Target, a bacterial MmcQ/YjbR family DNA-binding protein: MDAEWLRKLCLSFPGTTEQIQWGYDLLFKVGGKMFAITPLEPAPVCLSFKASPETFAELTERQNIIPAPYLARAQWVGLQTRDALGHDELAELLRESYEMILAKLPKKMQEAIASGRSAGRAGRGGAGRRKKERSLEVAKKLRVGKKRKTRR

Starting design, a 69-residue minibinder: QSLPEFSEEQFTKKKLAALAELMQEFDRLVKALAEVGPDDSEKEEDLIEELEMVLYKMDQIIEEIKRNQ

The site spans strands, loops and helices of the target. It includes aromatic residues (Trp22, Tyr70, Trp76), other nonpolar residues (Met34, Ile37, Val45, Pro69, Leu71), basic residues (Lys33, Lys50, Arg73, Lys104) and acidic residues (Asp25, Glu41). All structures and binding outcomes here are computed predictions, not measurements. Each candidate carries substitutions in the binder and is compared with the parent sequence, the best design up to that point.

The first candidate is Glu49→Asp/Met53→Tyr/Lys57→Met, all in the binder's second helix. The starting design cannot be placed reliably on the target, so the original residues have no assignable partners. The variant is predicted to bind worse, and its placement is also uncertain. It shortens an acid, introduces an aromatic ring and removes a positive charge at once, and these effects cannot be separated.

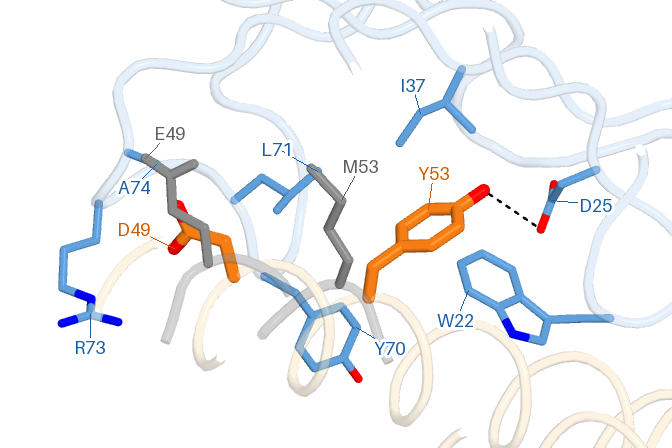
Met53→Tyr and Glu49→Asp near target Trp22, Ile37, Leu71 and Arg73, with old side chains in gray, new ones in orange and target residues in blue. The close-ups each come from a single predicted structure, whose polar contacts are dashed; only those that persist from model to model count as bonds in the text.

Glu21→Leu replaces an acid in the first helix that has no established contact. In this variant, the modelled interaction with the target is preserved. The added hydrophobic surface does not settle the binder into a position, and the parent sequence is retained.

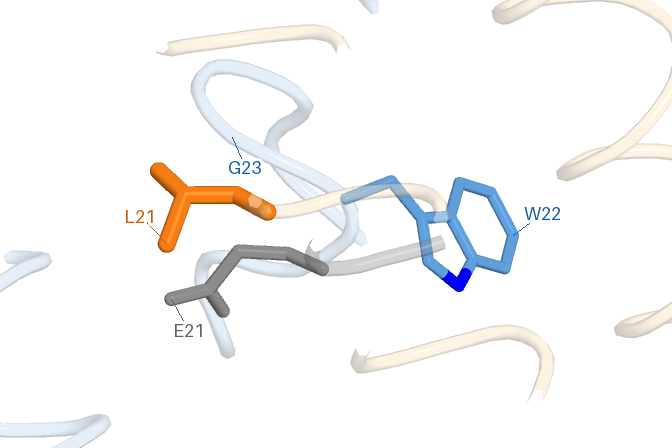
Glu21→Leu beside target Trp22 and Gly23.

Glu42→Ser removes a charge from the second helix, again at a position without known partners. Introducing it is expected to leave binding about the same. Ser42 makes no lasting contact with the target, which may explain the lack of effect, and it is not kept.

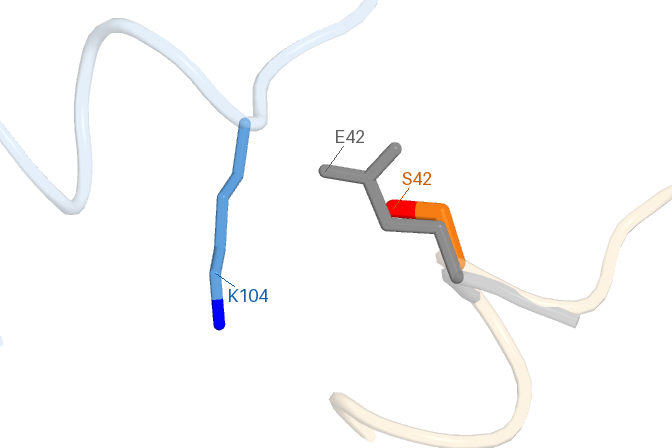
Glu42→Ser near target Lys104, with the old binder superimposed on the new pose.

Glu49→Asn exchanges an acid, whose contacts are undetermined, for a shorter neutral amide. Assuming the binder acquires it, the complex is predicted to be about as stable as before. Neither version docks reliably, so the result says little about what this position would need in a formed interface.

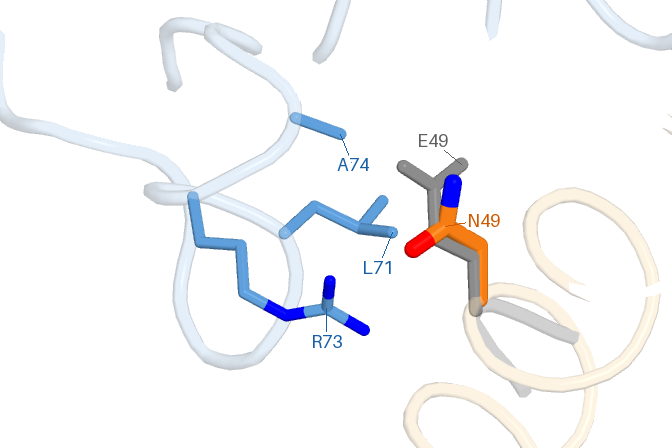
Glu49→Asn near target Leu71, Arg73 and Ala74, with the old binder overlaid on the new pose.

Glu42→Ala/Glu49→Lys/Leu55→Phe alters second-helix residues that likewise lack defined partners. The variant's predicted engagement with the target fades, and no dependable pose emerges. The shift toward positive charge could be unfavorable near the target's basic residues, but the larger side chain at position 55 may also contribute.

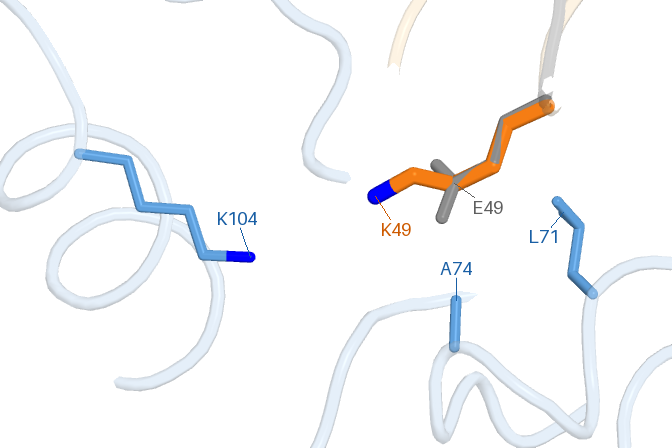
Glu49→Lys near target Leu71, Ala74 and Lys104, with the old binder superimposed on the new pose.

Leu55→Met swaps a branched side chain, with no assigned contact, for a flexible one of similar size. The variant probably binds about equally, according to the prediction. Its position remains unresolved, and the conservative exchange is not carried forward.

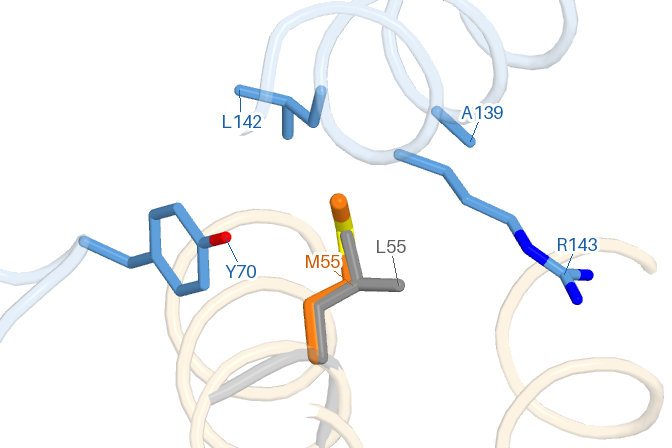
Leu55→Met with target Tyr70, Ala139, Leu142 and Arg143, the old binder overlaid on the new pose.

Gln1→Asp places an acid at the binder's N-terminus, where the glutamine has no identifiable partner. The computed interaction is essentially unchanged. Asp1 forms no persistent contact, as is plausible for a loose chain end, and the parent sequence stands.

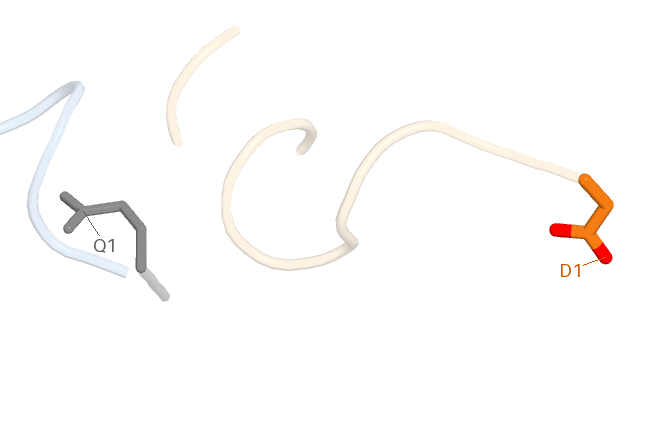
Gln1→Asp, with the old binder superimposed on the new pose and no target residue near enough to draw.

Glu21→Thr puts a small polar residue in place of the first-helix glutamate, whose contacts remain unknown. Introducing it is predicted to leave binding intact, with docking still uncertain. Neither leucine nor threonine makes a difference here, suggesting that this position does not limit the starting design.

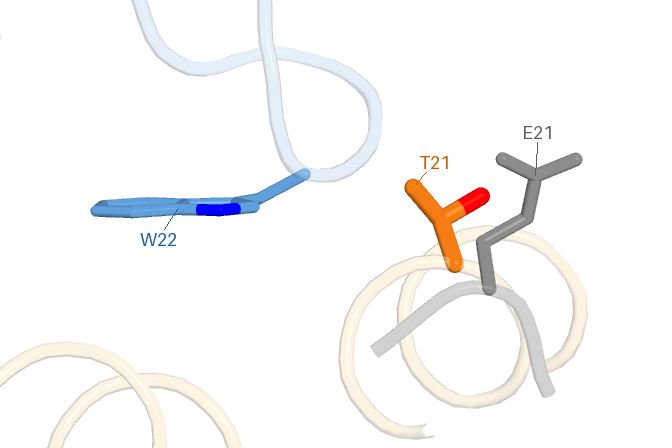
Glu21→Thr beside target Trp22.

Val54→Met lengthens a nonpolar side chain in the second helix that has no established target contact. With this substitution, the modelled complex is about as stable as before. There is still no reliable pose from which to infer a reason, and the starting design remains the parent sequence.

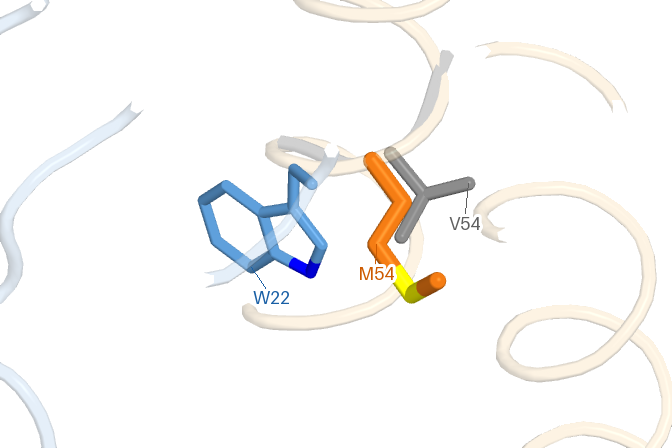
Val54→Met beside target Trp22.

Ser2→Thr/Leu3→Phe/Glu64→Gln changes the N-terminal loop and the far end of the second helix, none of the original residues having defined partners. Predicted engagement with the target intensifies, and this candidate becomes the parent sequence. Thr2 and Phe3 make no sustained contact, while Gln64 grazes target Glu41. Neutralizing position 64 could relieve repulsion between acids, although no candidate isolates that substitution. The binder now has an interpretable pose, with its second helix lying along the site.

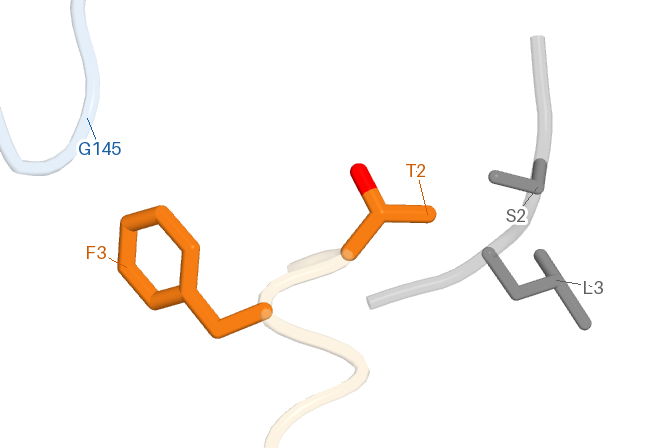
Leu3→Phe and Ser2→Thr near target Gly145, with the old binder overlaid on the new pose.

Glu49→Pro/Lys57→Ser/Gln60→Arg falls along that helix. In the parent sequence, Glu49 forms salt bridges with target Lys50 and Lys104, hydrogen-bonds to Trp76 and rests against Ala74. Binder Lys57 lies against target Trp22 and Asp25, pairing with the latter's charge, and binder Gln60 brushes target Ala43 and Pro44. The variant is predicted to bind worse and can no longer be placed with confidence. Proline removes a well-connected carboxylate and tends to disrupt helices, making it a plausible cause, but the accompanying substitutions may share responsibility.

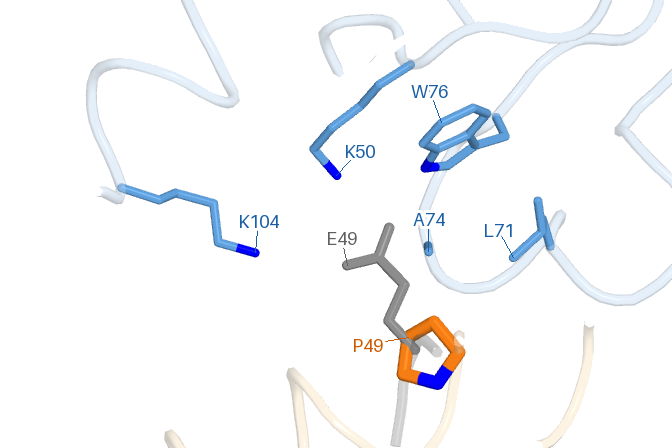
Glu49→Pro among target Lys50, Leu71, Ala74, Trp76 and Lys104.

Tyr56→Phe removes the hydroxyl from a second-helix ring that sits against target Pro69 and Tyr70. The predicted interaction is greatly strengthened, and the substitution is carried forward. The pose shifts, and Phe56 nestles among target Val45, Ser48, Pro69 and Leu71. Binder Gln60 now contacts target Val45 and hydrogen-bonds to its backbone, while binder Glu63 meets target Pro44. A hydroxyl is costly to bury without a hydrogen-bond partner, so its removal probably lets the ring enter this largely nonpolar pocket and brings the next helical turns against the target.

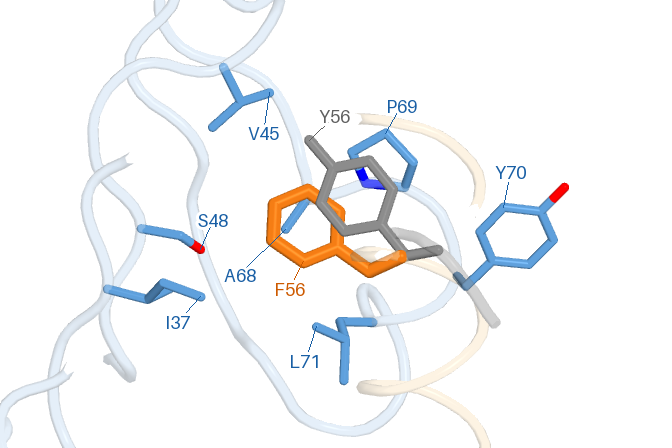
Tyr56→Phe with target Val45, Ser48, Pro69, Tyr70 and Leu71.

The next candidate is Leu22→Asp/Leu55→Phe/Phe56→Tyr. In the parent sequence, first-helix Leu22 leans on target Trp22, Leu55 lies against target Tyr70, and Phe56 occupies the pocket just described. Introducing these substitutions is predicted to lower binding sharply, and the defined pose is lost. Restoring the hydroxyl reverses a substitution that is highly favorable on its own, so it probably accounts for part of the decline. A charge beside target Trp22 and extra bulk beside Tyr70 may add to it.

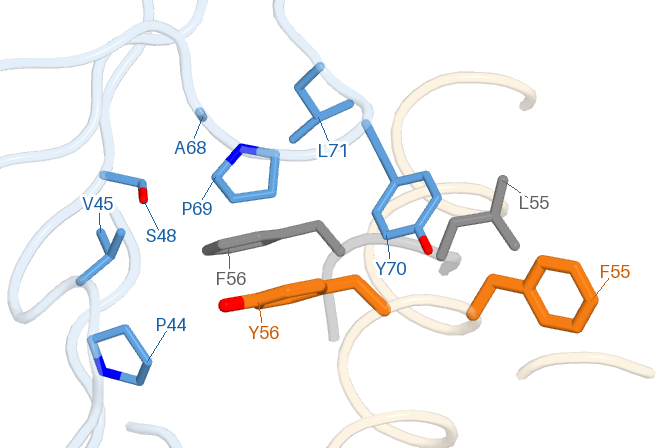
Phe56→Tyr and Leu55→Phe near target Val45, Ser48, Pro69, Tyr70 and Leu71.

Glu49→Trp/Met53→Leu/Phe56→Leu changes successive turns of the contacting helix. Glu49 holds its polar links to target Lys50, Lys104 and Trp76, binder Met53 fits against target Met34, Leu71 and Trp76, and Phe56 fills its pocket. Assuming the binder acquires these substitutions, the complex is expected to be far less stable. No reliable placement survives. Tryptophan cannot form the salt bridges, and leucine has neither the reach of methionine nor the flat face of phenylalanine. Each is a plausible penalty, but their shares are unknown.

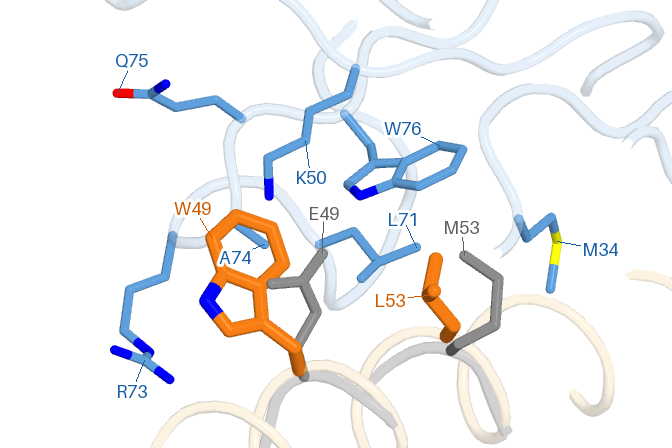
Glu49→Trp and Met53→Leu near target Met34, Lys50, Leu71 and Trp76, with the variant superimposed on the earlier design's pose.

Pro4→Ala lies at the start of the first helix, where the proline has no consistent target contact. The variant's modelled engagement remains steady. Ala4 just reaches target Arg151, and binder Lys14 gains a hydrogen bond to target Tyr24. These contacts appear too peripheral to matter, and the parent sequence keeps Pro4.

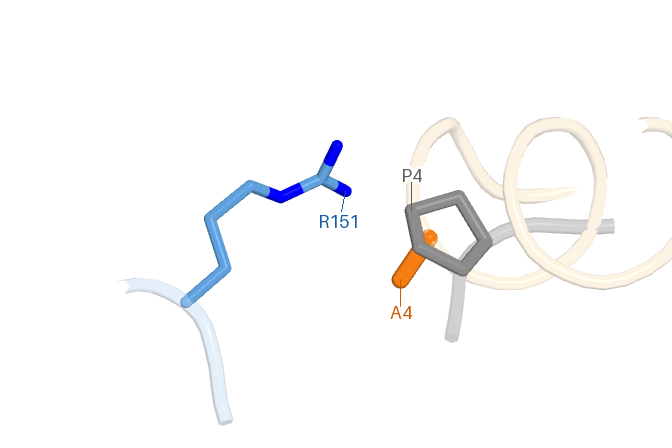
Pro4→Ala near target Arg151.

Lys57→Val shortens a second-helix side chain that, in the current pose, lies against target Trp22 and Ile37 and no longer pairs with Asp25. The variant is predicted to bind better and becomes the parent sequence. Val57 keeps the contact with target Trp22 but not Ile37, and binder Lys14 loses its contact with target Tyr24. The contacts alone therefore do not explain the gain. A compact, uncharged residue may suit these nonpolar surroundings better than an unpaired lysine. Methionine and serine at this position appear only alongside other substitutions in earlier parents, so their poorer outcomes do not test that idea.

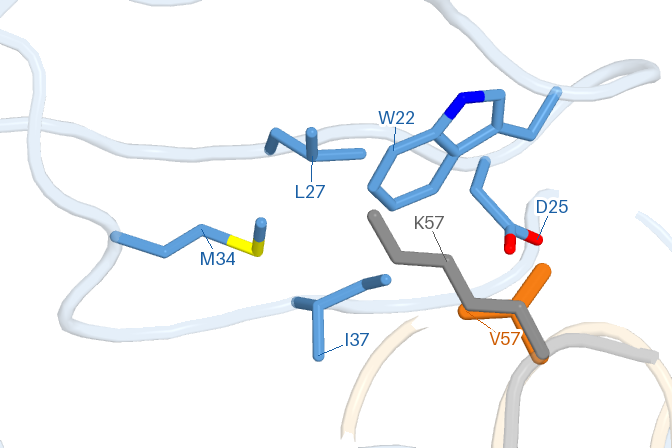
Lys57→Val with target Trp22, Asp25, Met34 and Ile37.

Lys15→Asn/Glu21→Tyr/Glu52→Trp involves both helices. Binder Lys15 forms a salt bridge with target Glu41 and a hydrogen bond to the backbone of Gly23. Binder Glu21 only skims target Trp22, while binder Glu52 lies against target Leu71 and pairs with Arg73. In this variant, the predicted interaction is greatly weakened. Asn15 has no stable contact, Tyr21 rests on target Trp22, and Trp52 meets target Tyr70 and Leu71 without the salt bridge. Elsewhere, binder Lys14, Glu25 and Met53 gain contacts with target Tyr24, Trp22 and Ile37, respectively. However, binder Glu49 loses its link to target Lys104, and binder Gln64 its hydrogen bond to the backbone of target Glu41. The added packing apparently cannot offset the lost polar interactions, although no single substitution can be blamed.

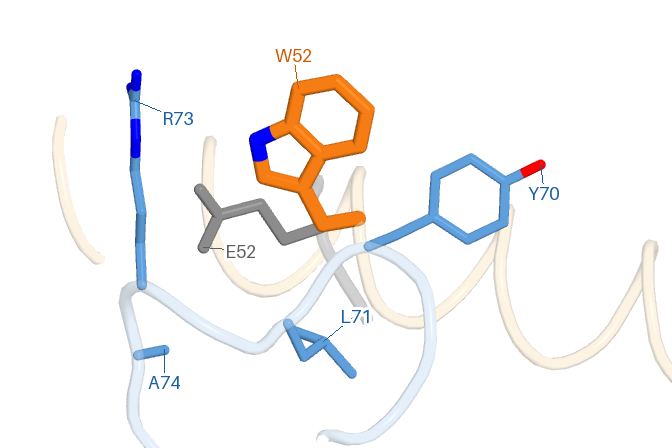
Glu52→Trp with target Tyr70, Leu71, Arg73 and Ala74.

The best design overall carries Ser2→Thr/Leu3→Phe/Tyr56→Phe/Lys57→Val/Glu64→Gln. It has a confidently modelled interface and is predicted to bind far better than the starting design.

Final sequence: QTFPEFSEEQFTKKKLAALAELMQEFDRLVKALAEVGPDDSEKEEDLIEELEMVLFVMDQIIEQIKRNQ

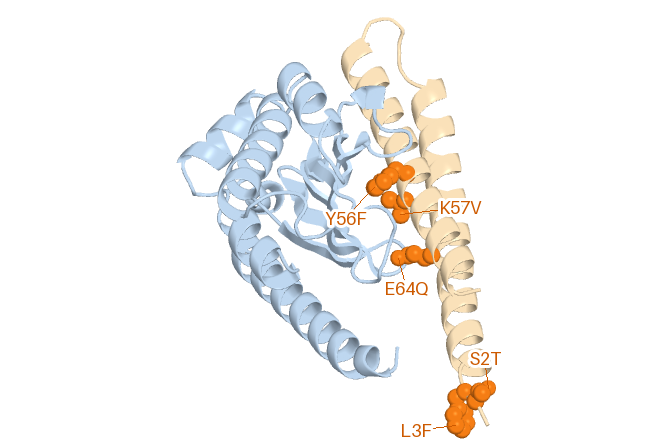
The final complex, with the target in pale blue, the binder in pale orange and side chains that differ from the start as orange spheres.

For this target, the predictions favor a helix with a nonpolar center and charge-matched edges. The clearest preference is for phenylalanine at binder position 56, in the pocket formed by target Val45, Ser48, Ala68, Pro69 and Leu71. Valine is favored over lysine at position 57, beside target Trp22. Binder Met53 extends this center across target Trp22, Met34, Leu71 and Trp76, while binder Leu22 covers target Trp22 and binder Leu55 and Asp59 flank target Tyr70.

At one edge, the modelled interface uses binder acids: Glu45 and Glu52 pair with target Arg73, Asp46 with target Lys33 and Lys104, and Glu49 with target Lys50 and Lys104. At the other, binder Lys15 pairs with target Glu41, and the neutral amides of binder Gln60 and Gln64 hydrogen-bond to the target backbone at Val45 and at Glu41 and Pro42, respectively. These roles rest on modelled contacts and combined substitutions, so they are less certain than the preferences at positions 56 and 57. The predictions argue against a hydroxyl on the ring at position 56 and, more tentatively, against proline within the contacting helix, a charge at binder position 22, or trading salt bridges for aromatic bulk.